# Mutating a minibinder against lachrymatory-factor synthase

The starting design is a 66-residue minibinder with two helices, and it has no reliably modelled position on its target, lachrymatory-factor synthase from Oleeae. All structures and binding outcomes here are computed predictions, and none comes from an assay.

Target sequence: MAEQKKWEGTVSTILENVNADQIWPFWKDFFSVHKWFPGNTTCEGIHGNNGEAGCIRYCGDLPVPAVDGAASSWTKERLIAIDHNEKSFSYEILDCNIGVKSYVANVKIYPVVAGENGGGCRTEWRFTVDPVEGWSLEDTVRNYEVWLKIMVKNMEAAVPK

Starting binder sequence: DDDEEELFIELFELFRRMLRRIEEKLEKSSGSDKGVSKLERRRRRVQNYLKQVIVIYEYFKKQEKR

Computed backbone of the complex, before any changes:
Amino acid sequence: MAEQKKWEGTVSTILENVNADQIWPFWKDFFSVHKWFPGNTTCEGIHGNNGEAGCIRYCGDLPVPAVDGAASSWTKERLIAIDHNEKSFSYEILDCNIGVKSYVANVKIYPVVAGENGGGCRTEWRFTVDPVEGWSLEDTVRNYEVWLKIMVKNMEAAVPK
Amino acid sequence: DDDEEELFIELFELFRRMLRRIEEKLEKSSGSDKGVSKLERRRRRVQNYLKQVIVIYEYFKKQEKR
């Protein structure tokens, strides 16, 4: 009774023509996540130094509905840990108006052999969260999968030639 | 660009399905004040998200053309 069953989801996508070293700089720039969402999403650091464990970003106008009737959504997110050698980081939502509680996620970039040059990457996004009112786990996972694909496609387009 | 359009269509269809489920629940409700109010708030939230997806899609299409 006191314990809700948490939702867990994992989504991933492959880029065939850019490698992990080319994509990681975009992900490790924790305060700049808004660059990879189309539209008016914003992000700024509100605590700590960018990319250091313990730093906090404030994200606004996310492509996720606000649950309090506000015109725009927001989150405050803390970087828990980052590993540049493994190209992974974990973060959590400290506060938000999008109805998400106990959210923790990990992003990891894996090298893969893909494309004609043999240099590709797989980006994996895992999360755990309390069940979100009005969503199903399946719809939640699909929503994350679509946004992951959008983000990495935008990152790919930003890779220097 | 065409791949990004398909992804936006997937988002659109996902939230349209969610809205349909809420509307079905509202049609089955007997008019309880508190239950109906919660479902109506949920419907408004989903409708607002669909508006955001449309705005984002139109922004993307505008960038593609010019």
């Amino acid at each position: 009774m006191a314990e809700q069953k948490k939702w867990e989801g994992t989504v991933s996508t492959i880029l065939e023509n850019v490698n992990a070293d080319q994509i990681w700089p975009f992900w490790k720039d924790f305060f700049s996540v808004h660059k990879w969402f189309p539209g008016n999403t914003t992000c700024e650091g509100i605590h700590g130094n960018n990319g250091e464990a313990g730093c906090i970003r404030y994200c606004g106008d996310l492509p996720v509905p606000a649950v309090d009737g506000a015109a725009s959504s927001w989150t405050k997110e803390r970087l828990i840990a980052i590993d540049h050698n493994e190209k992974s980081f974990s973060y959590e939502i400290l506060d938000c108006n999008i109805g998400v509680k106990s959210y923790v996620a990990n992003v990891k970039i894996y090298p893969v052999v893909a494309g004609e040059n043999g240099g590709g990457c797989r980006t994996e996004w895992r999360f755990t969260v309390d069940p979100v009112e009005g969503w199903s786990l399946e719809d939640t996972v699909r929503n994350y999968e679509v946004w992951l694909k959008i983000m990495v496609k935008n990152m790919e387009a930003a890779v220097p030639k | 660009d065409d791949d990004e359009e398909e992804l936006f269509i997937e988002l659109f269809e996902l939230f349209r399905r969610m809205l349909r489920r809420i509307e079905e629940k509202l049609e089955k409700s007997s008019g309880s004040d508190k239950g109906v109010s919660k479902l109506e708030r949920r419907r408004r939230r989903v409708q607002n998200y669909l508006k955001q997806v449309i705005v984002i899609y139109e922004y993307f299409k505008k960038q593609e053309k010019r």

Each variant is made from the best design so far, called the reference, and compared with it. Mutations are always in the binder.

## 1. K61L

K61, in helix 2, has no contacts that can be assigned in the starting design. Replacing it with leucine leaves predicted binding about the same. The binder's placement remains uncertain, and the reference is unchanged.

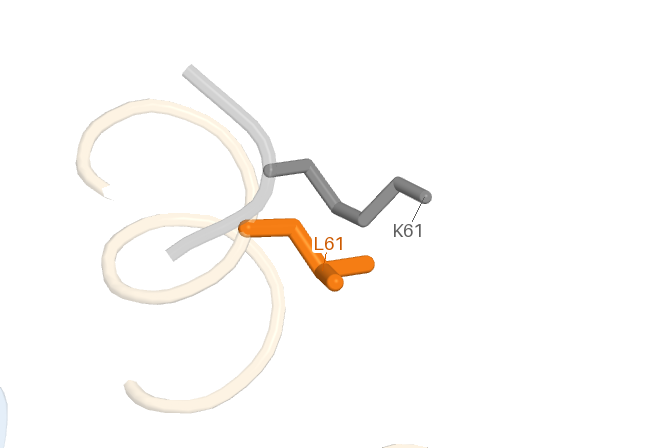
K61L, with no target residue near enough to draw; close-ups show old side chains in gray, new ones in orange and target residues in blue. The close-ups each come from a single predicted structure, whose polar contacts are dashed; a bond that most other predictions lack is treated as absent in the text.

## 2. L14A

L14, in helix 1, likewise has no known partners yet. The alanine variant is predicted to bind worse and is dropped. Trimming the side chain removes hydrophobic surface, but without a dependable pose no particular contact can be blamed.

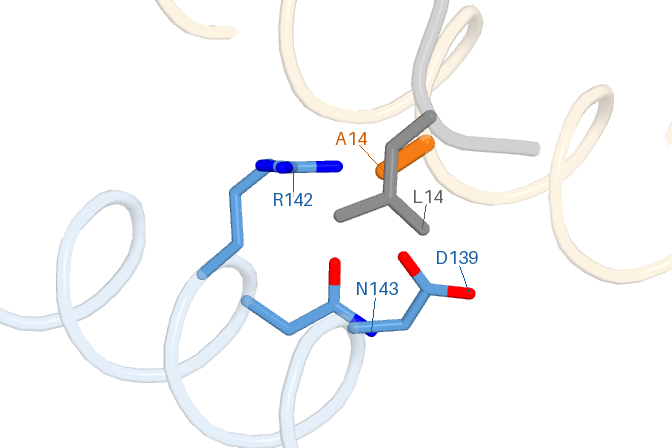
L14A with target residues D139, R142 and N143.

## 3. R42K

R42, in helix 2 of the still unplaced binder, becomes lysine. The modelled interaction gets weaker, so arginine stays. The positive charge is conserved and the pose is still unresolved, leaving the cause open.

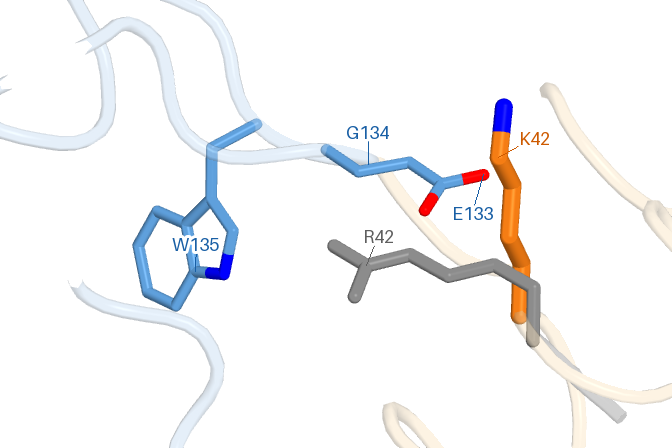
R42K with target residues E133, G134 and W135.

## 4. F15Y

This mutation adds a hydroxyl to the ring of F15 in helix 1, whose contacts are undefined. Predicted affinity is far higher, and the variant becomes the reference. The binder now takes a defined position, with Y15 hydrogen-bonded to target N143. Phenylalanine's side chain cannot make this bond, which probably helps fix the helix in place.

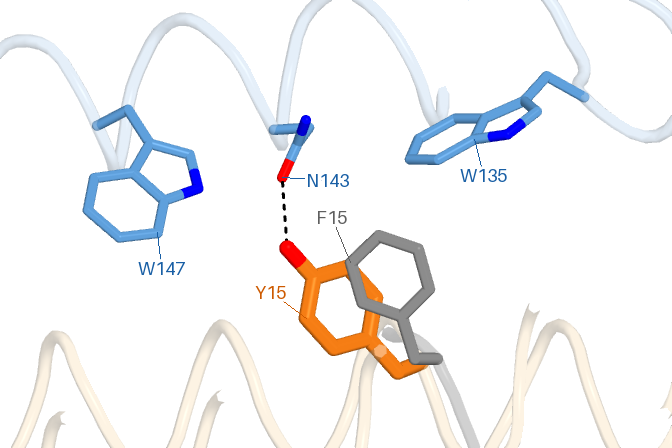
F15Y with target residues W135, N143 and W147.

## 5. M18H and Y59M

M18 in helix 1 rests against target W135, and Y59 in helix 2 against target P38. Together, the mutations are predicted to impair binding, and neither is kept.

H18 lies against target G134 and W135 and hydrogen-bonds to the G134 backbone, while M59 only grazes target G39 and N40. Binder N48 and Q52 also lose their contacts along the target's P63–P65 loop. A looser helix 2 may outweigh the new bond, though the mutations' effects cannot be separated.

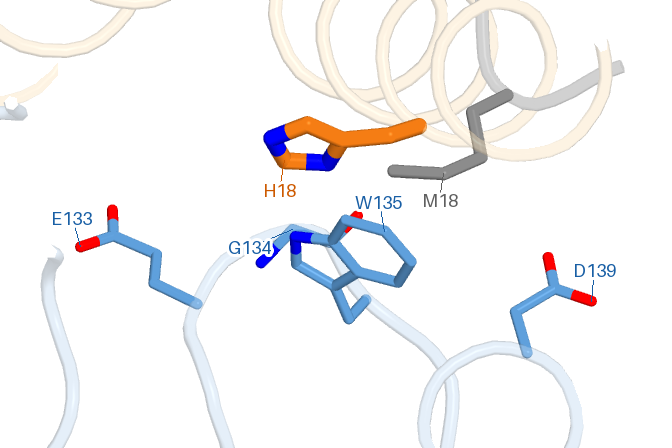
M18H with target residues E133, G134, W135 and D139.

## 6. R42Y and Y49F

In helix 2, R42 touches target G134, and Y49 sits against target V64, P65 and W135. The double variant is superior by the score, so both mutations carry forward.

The binder shifts. Y42 spreads across target P65, A66, V67 and E133 and hydrogen-bonds to the E133 backbone, while F49 meets target P63 and P65. Binder Y15 trades its N143 bond for one to the target's P63 backbone. Aromatic rings plausibly suit these proline- and valine-rich surroundings, but neither mutation can be credited alone.

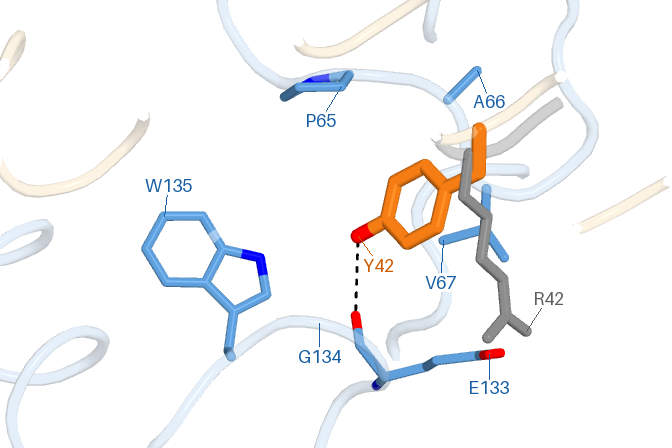
R42Y with target P65, V67, E133 and neighbors, with the old binder laid onto the new pose.

## 7. L7Y and E10N

In helix 1, L7 contacts target V146 and K149, while E10 touches V146 and forms a salt bridge with target R142. With both replaced, the modelled interaction gets much weaker, and the reference stands. The variant has no reliable pose. Asparagine cannot form the salt bridge and tyrosine may crowd the target helix, so either could be responsible.

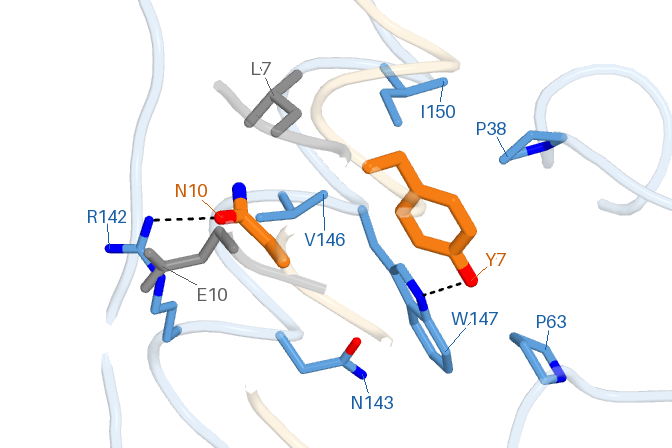
L7Y and E10N with target residues including R142, V146 and I150.

## 8. I22H

I22, in helix 1, only brushes target G134. Histidine here is predicted to bind far worse and is discarded. H22 finds no lasting partner, and the binder moves, separating its R17 from target D139 and its Y42 from target P65. Isoleucine may support the binder's own helix packing, since its marginal target contact hardly explains the loss.

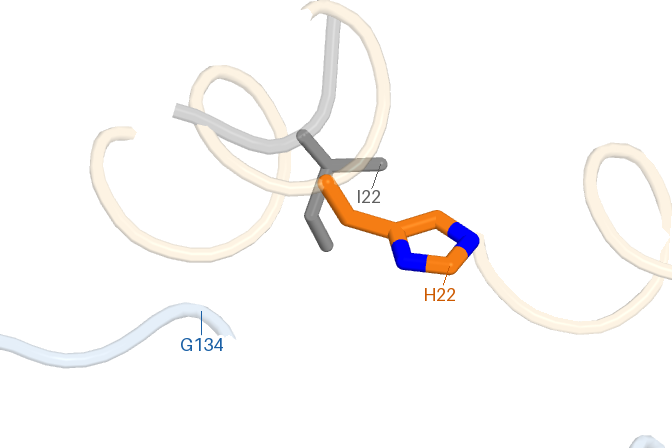
I22H with target residue G134.

## 9. Y42T

Y42 covers target P65, A66, V67 and E133 and bonds to the E133 backbone. Threonine gives much lower predicted affinity, so tyrosine remains. T42 makes only a glancing contact with target V67, and binder Y15 loses its bond to the target's P63 backbone. The short side chain apparently cannot span the two target loops.

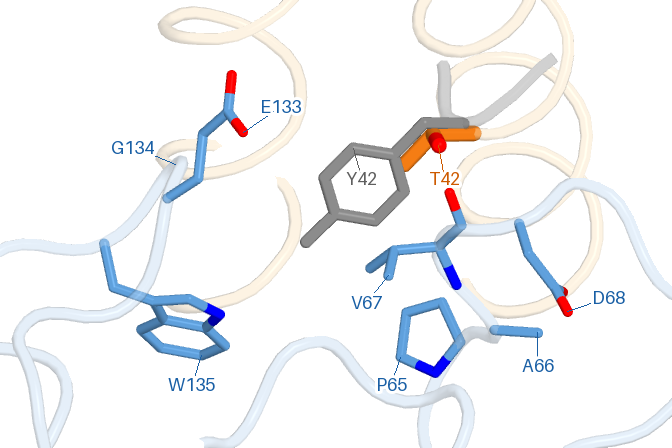
Y42T with target residues including P65, V67 and E133.

## 10. Q52L

Q52, in helix 2, has no persistent target contact in the reference. Leucine is predicted to improve binding, and this variant becomes the new reference.

L52 nestles against target P63, V64 and P65, a nonpolar stretch that likely suits it better than an amide. As the pose shifts, binder L7 reaches target I150, binder F8 reaches target P38, and binder Y15 returns from the P63 backbone to target N143.

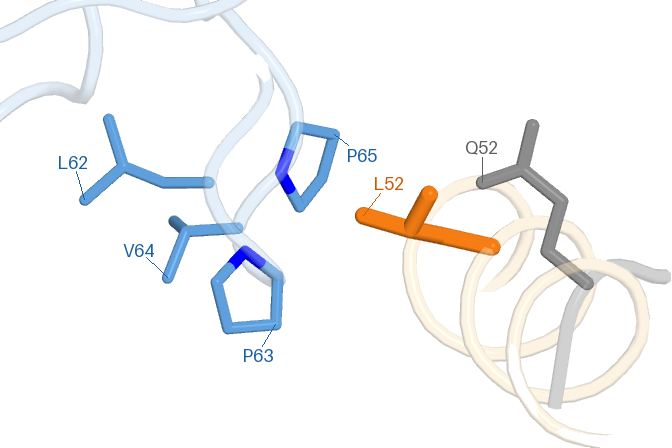
Q52L with target residues L62, P63, V64 and P65.

## 11. L52A

Alanine now replaces the leucine that lies along target P63–P65. The variant is far inferior by the score, and L52 is retained. A52 makes no steady contact, and the binder shifts, losing the links from its F8 to target P38 and its Y15 to target N143. Taken with the glutamine result, this suggests the position needs both reach and hydrophobicity.

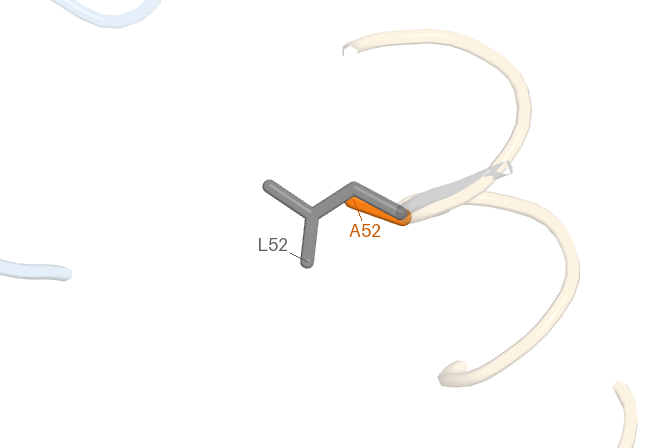
L52A with the old binder laid onto the new pose and no target residue near enough to draw.

## 12. F49N

F49 lies against target V64, P65 and W135 in the current reference. Asparagine is predicted to impair binding severely and is not adopted. N49 keeps only the P65 contact, and a new salt bridge between binder D1 and target K153 does not compensate. A small polar group is probably a poor cover for this hydrophobic patch.

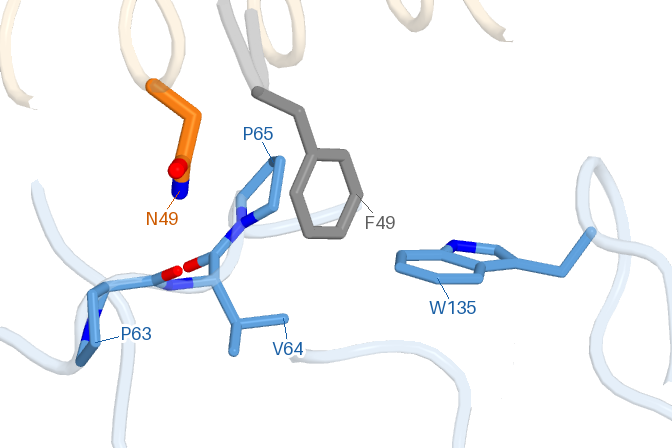
F49N with target residues P63, V64, P65 and W135.

## 13. E4W

E4, near the start of helix 1, hydrogen-bonds to target N154. With tryptophan, predicted affinity is essentially unchanged, and the reference keeps E4. W4 leans on target I150, K153 and N154, while binder L7 loses target V146. The added packing seems roughly to balance what is given up.

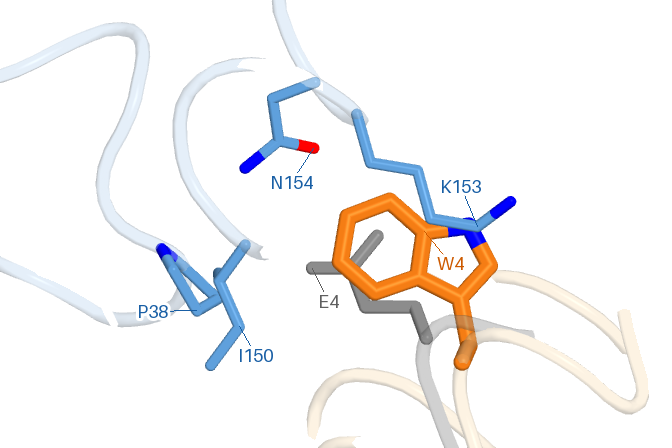
E4W with target residues P38, I150, K153 and N154.

## 14. F8L and Y42K

F8 in helix 1 contacts target P38, and Y42 now rests on target E133 and G134. This pair makes the modelled interaction much weaker and is set aside. L8 just skims target I150, K42 retains only G134, and binder E10 loses its packing against target V146. Losing either ring could account for the drop.

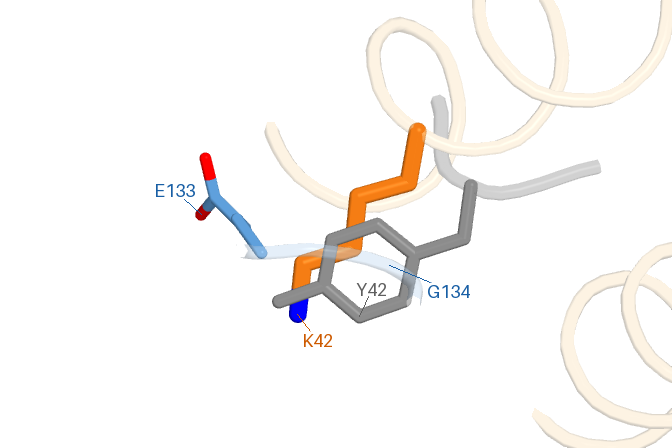
Y42K with target residues E133 and G134.

## 15. R41Y

R41, in helix 2, has only a faint contact with target E133. The tyrosine variant is predicted to bind far worse, so R41 stays.

Y41 packs against E133 and hydrogen-bonds to it, and the binder moves. New salt bridges form, but binder L7, F8 and M18 come away from target I150, P38 and D139, respectively. The local gain appears to cost helix 1 its fit.

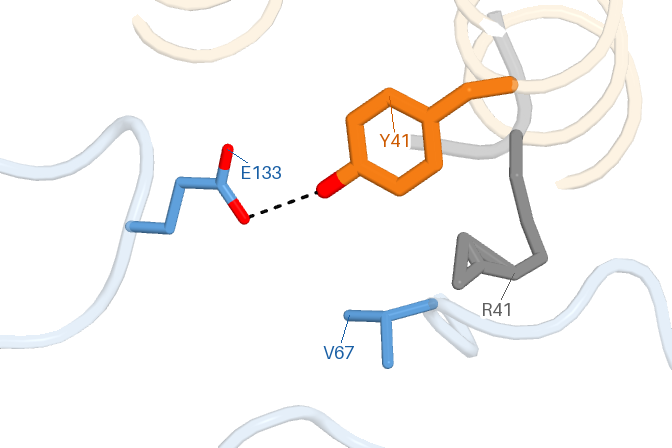
R41Y with target residues V67 and E133, with the old binder laid onto the new pose.

## 16. F8H

F8, whose ring meets target P38, is now changed on its own. Predicted affinity is far lower with histidine, and the reference holds. H8 has no stable partner, and in the shifted pose binder L7 loses target I150. Leucine also failed to contact P38, which suggests that a large, nonpolar ring matters here.

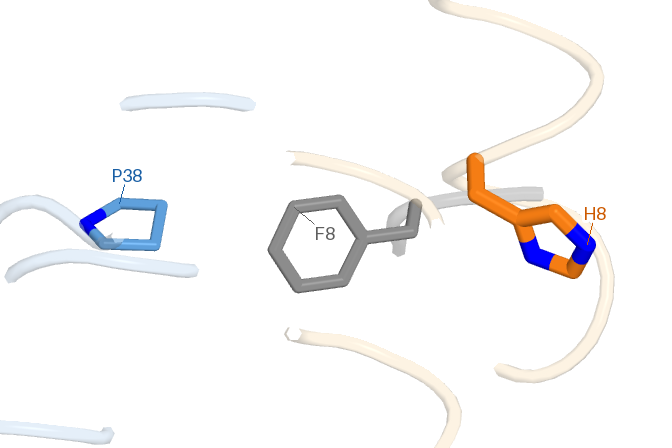
F8H with target residue P38.

## 17. E4D and E10K

E4 bonds to target N154, while E10 pairs with target R142 and touches V146. The double variant is greatly inferior by the score and is rejected. It has no trustworthy pose. Lysine puts a positive charge where R142 had an acidic partner, so repulsion is a plausible cause, although the shorter D4 may contribute.

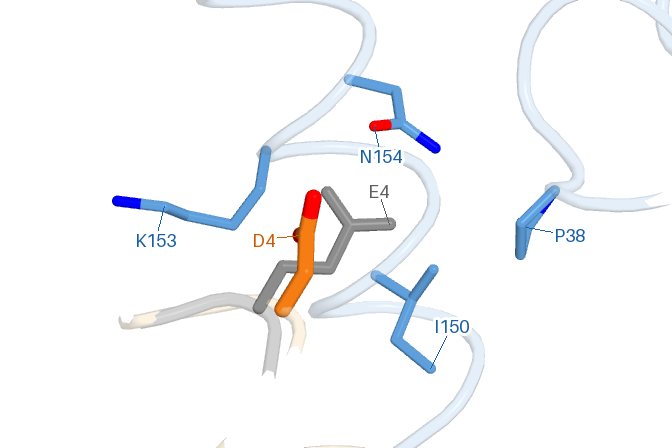
E4D with target residues P38, I150, K153 and N154, with the variant laid onto the earlier design's pose.

## The best design and what the target favors

The best design is variant 10, carrying F15Y, R42Y, Y49F and Q52L. It is predicted to bind far better than the start, with a confidently modelled interface.

Final binder sequence: DDDEEELFIELFELYRRMLRRIEEKLEKSSGSDKGVSKLERYRRRVQNFLKLVIVIYEYFKKQEKR

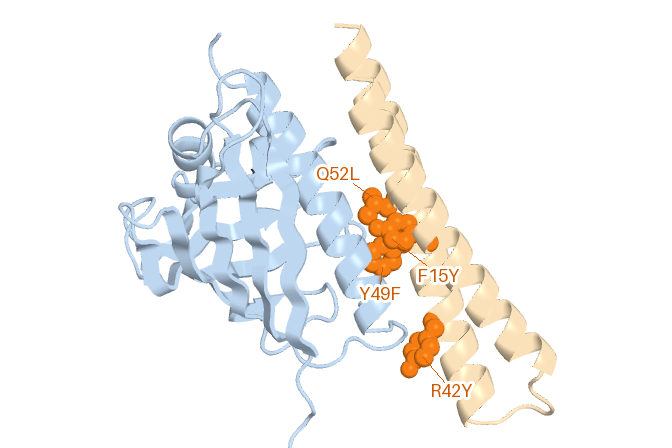
The whole final complex, with the target in pale blue, the binder in pale orange and side chains that differ from the start as orange spheres.

Along helix 1, the predictions favor a hydrophobic face bordered by complementary charges. Binder L7, L11 and L14 lie along the target helix from D139 to I150, and binder M18 meets target W135 and D139. Binder D3, E10 and R21 pair with target K153, R142 and D139, respectively. Position 15 does best with tyrosine, which packs on target W135 and bonds to N143, and position 8 with phenylalanine against target P38. Position 4 accepts glutamate or tryptophan.

Along helix 2, the predictions favor substantial nonpolar side chains on the target's P63–P65 loop, supplied by binder F49, L52 and I56. Tyrosine is preferred at position 42, beside target E133 and G134. At the margins, binder R45 bonds to the target's I98 backbone and binder Y59 to target N40.

The predictions argue against small or polar residues at 49 and 52, threonine or lysine at 42, alanine at 14, histidine at 8 or 22, and tyrosine at 41. Keeping the acid at 10 looks prudent, though it was only changed alongside other mutations. An extra hydrogen bond or salt bridge is not expected to help if it comes at the cost of packing elsewhere.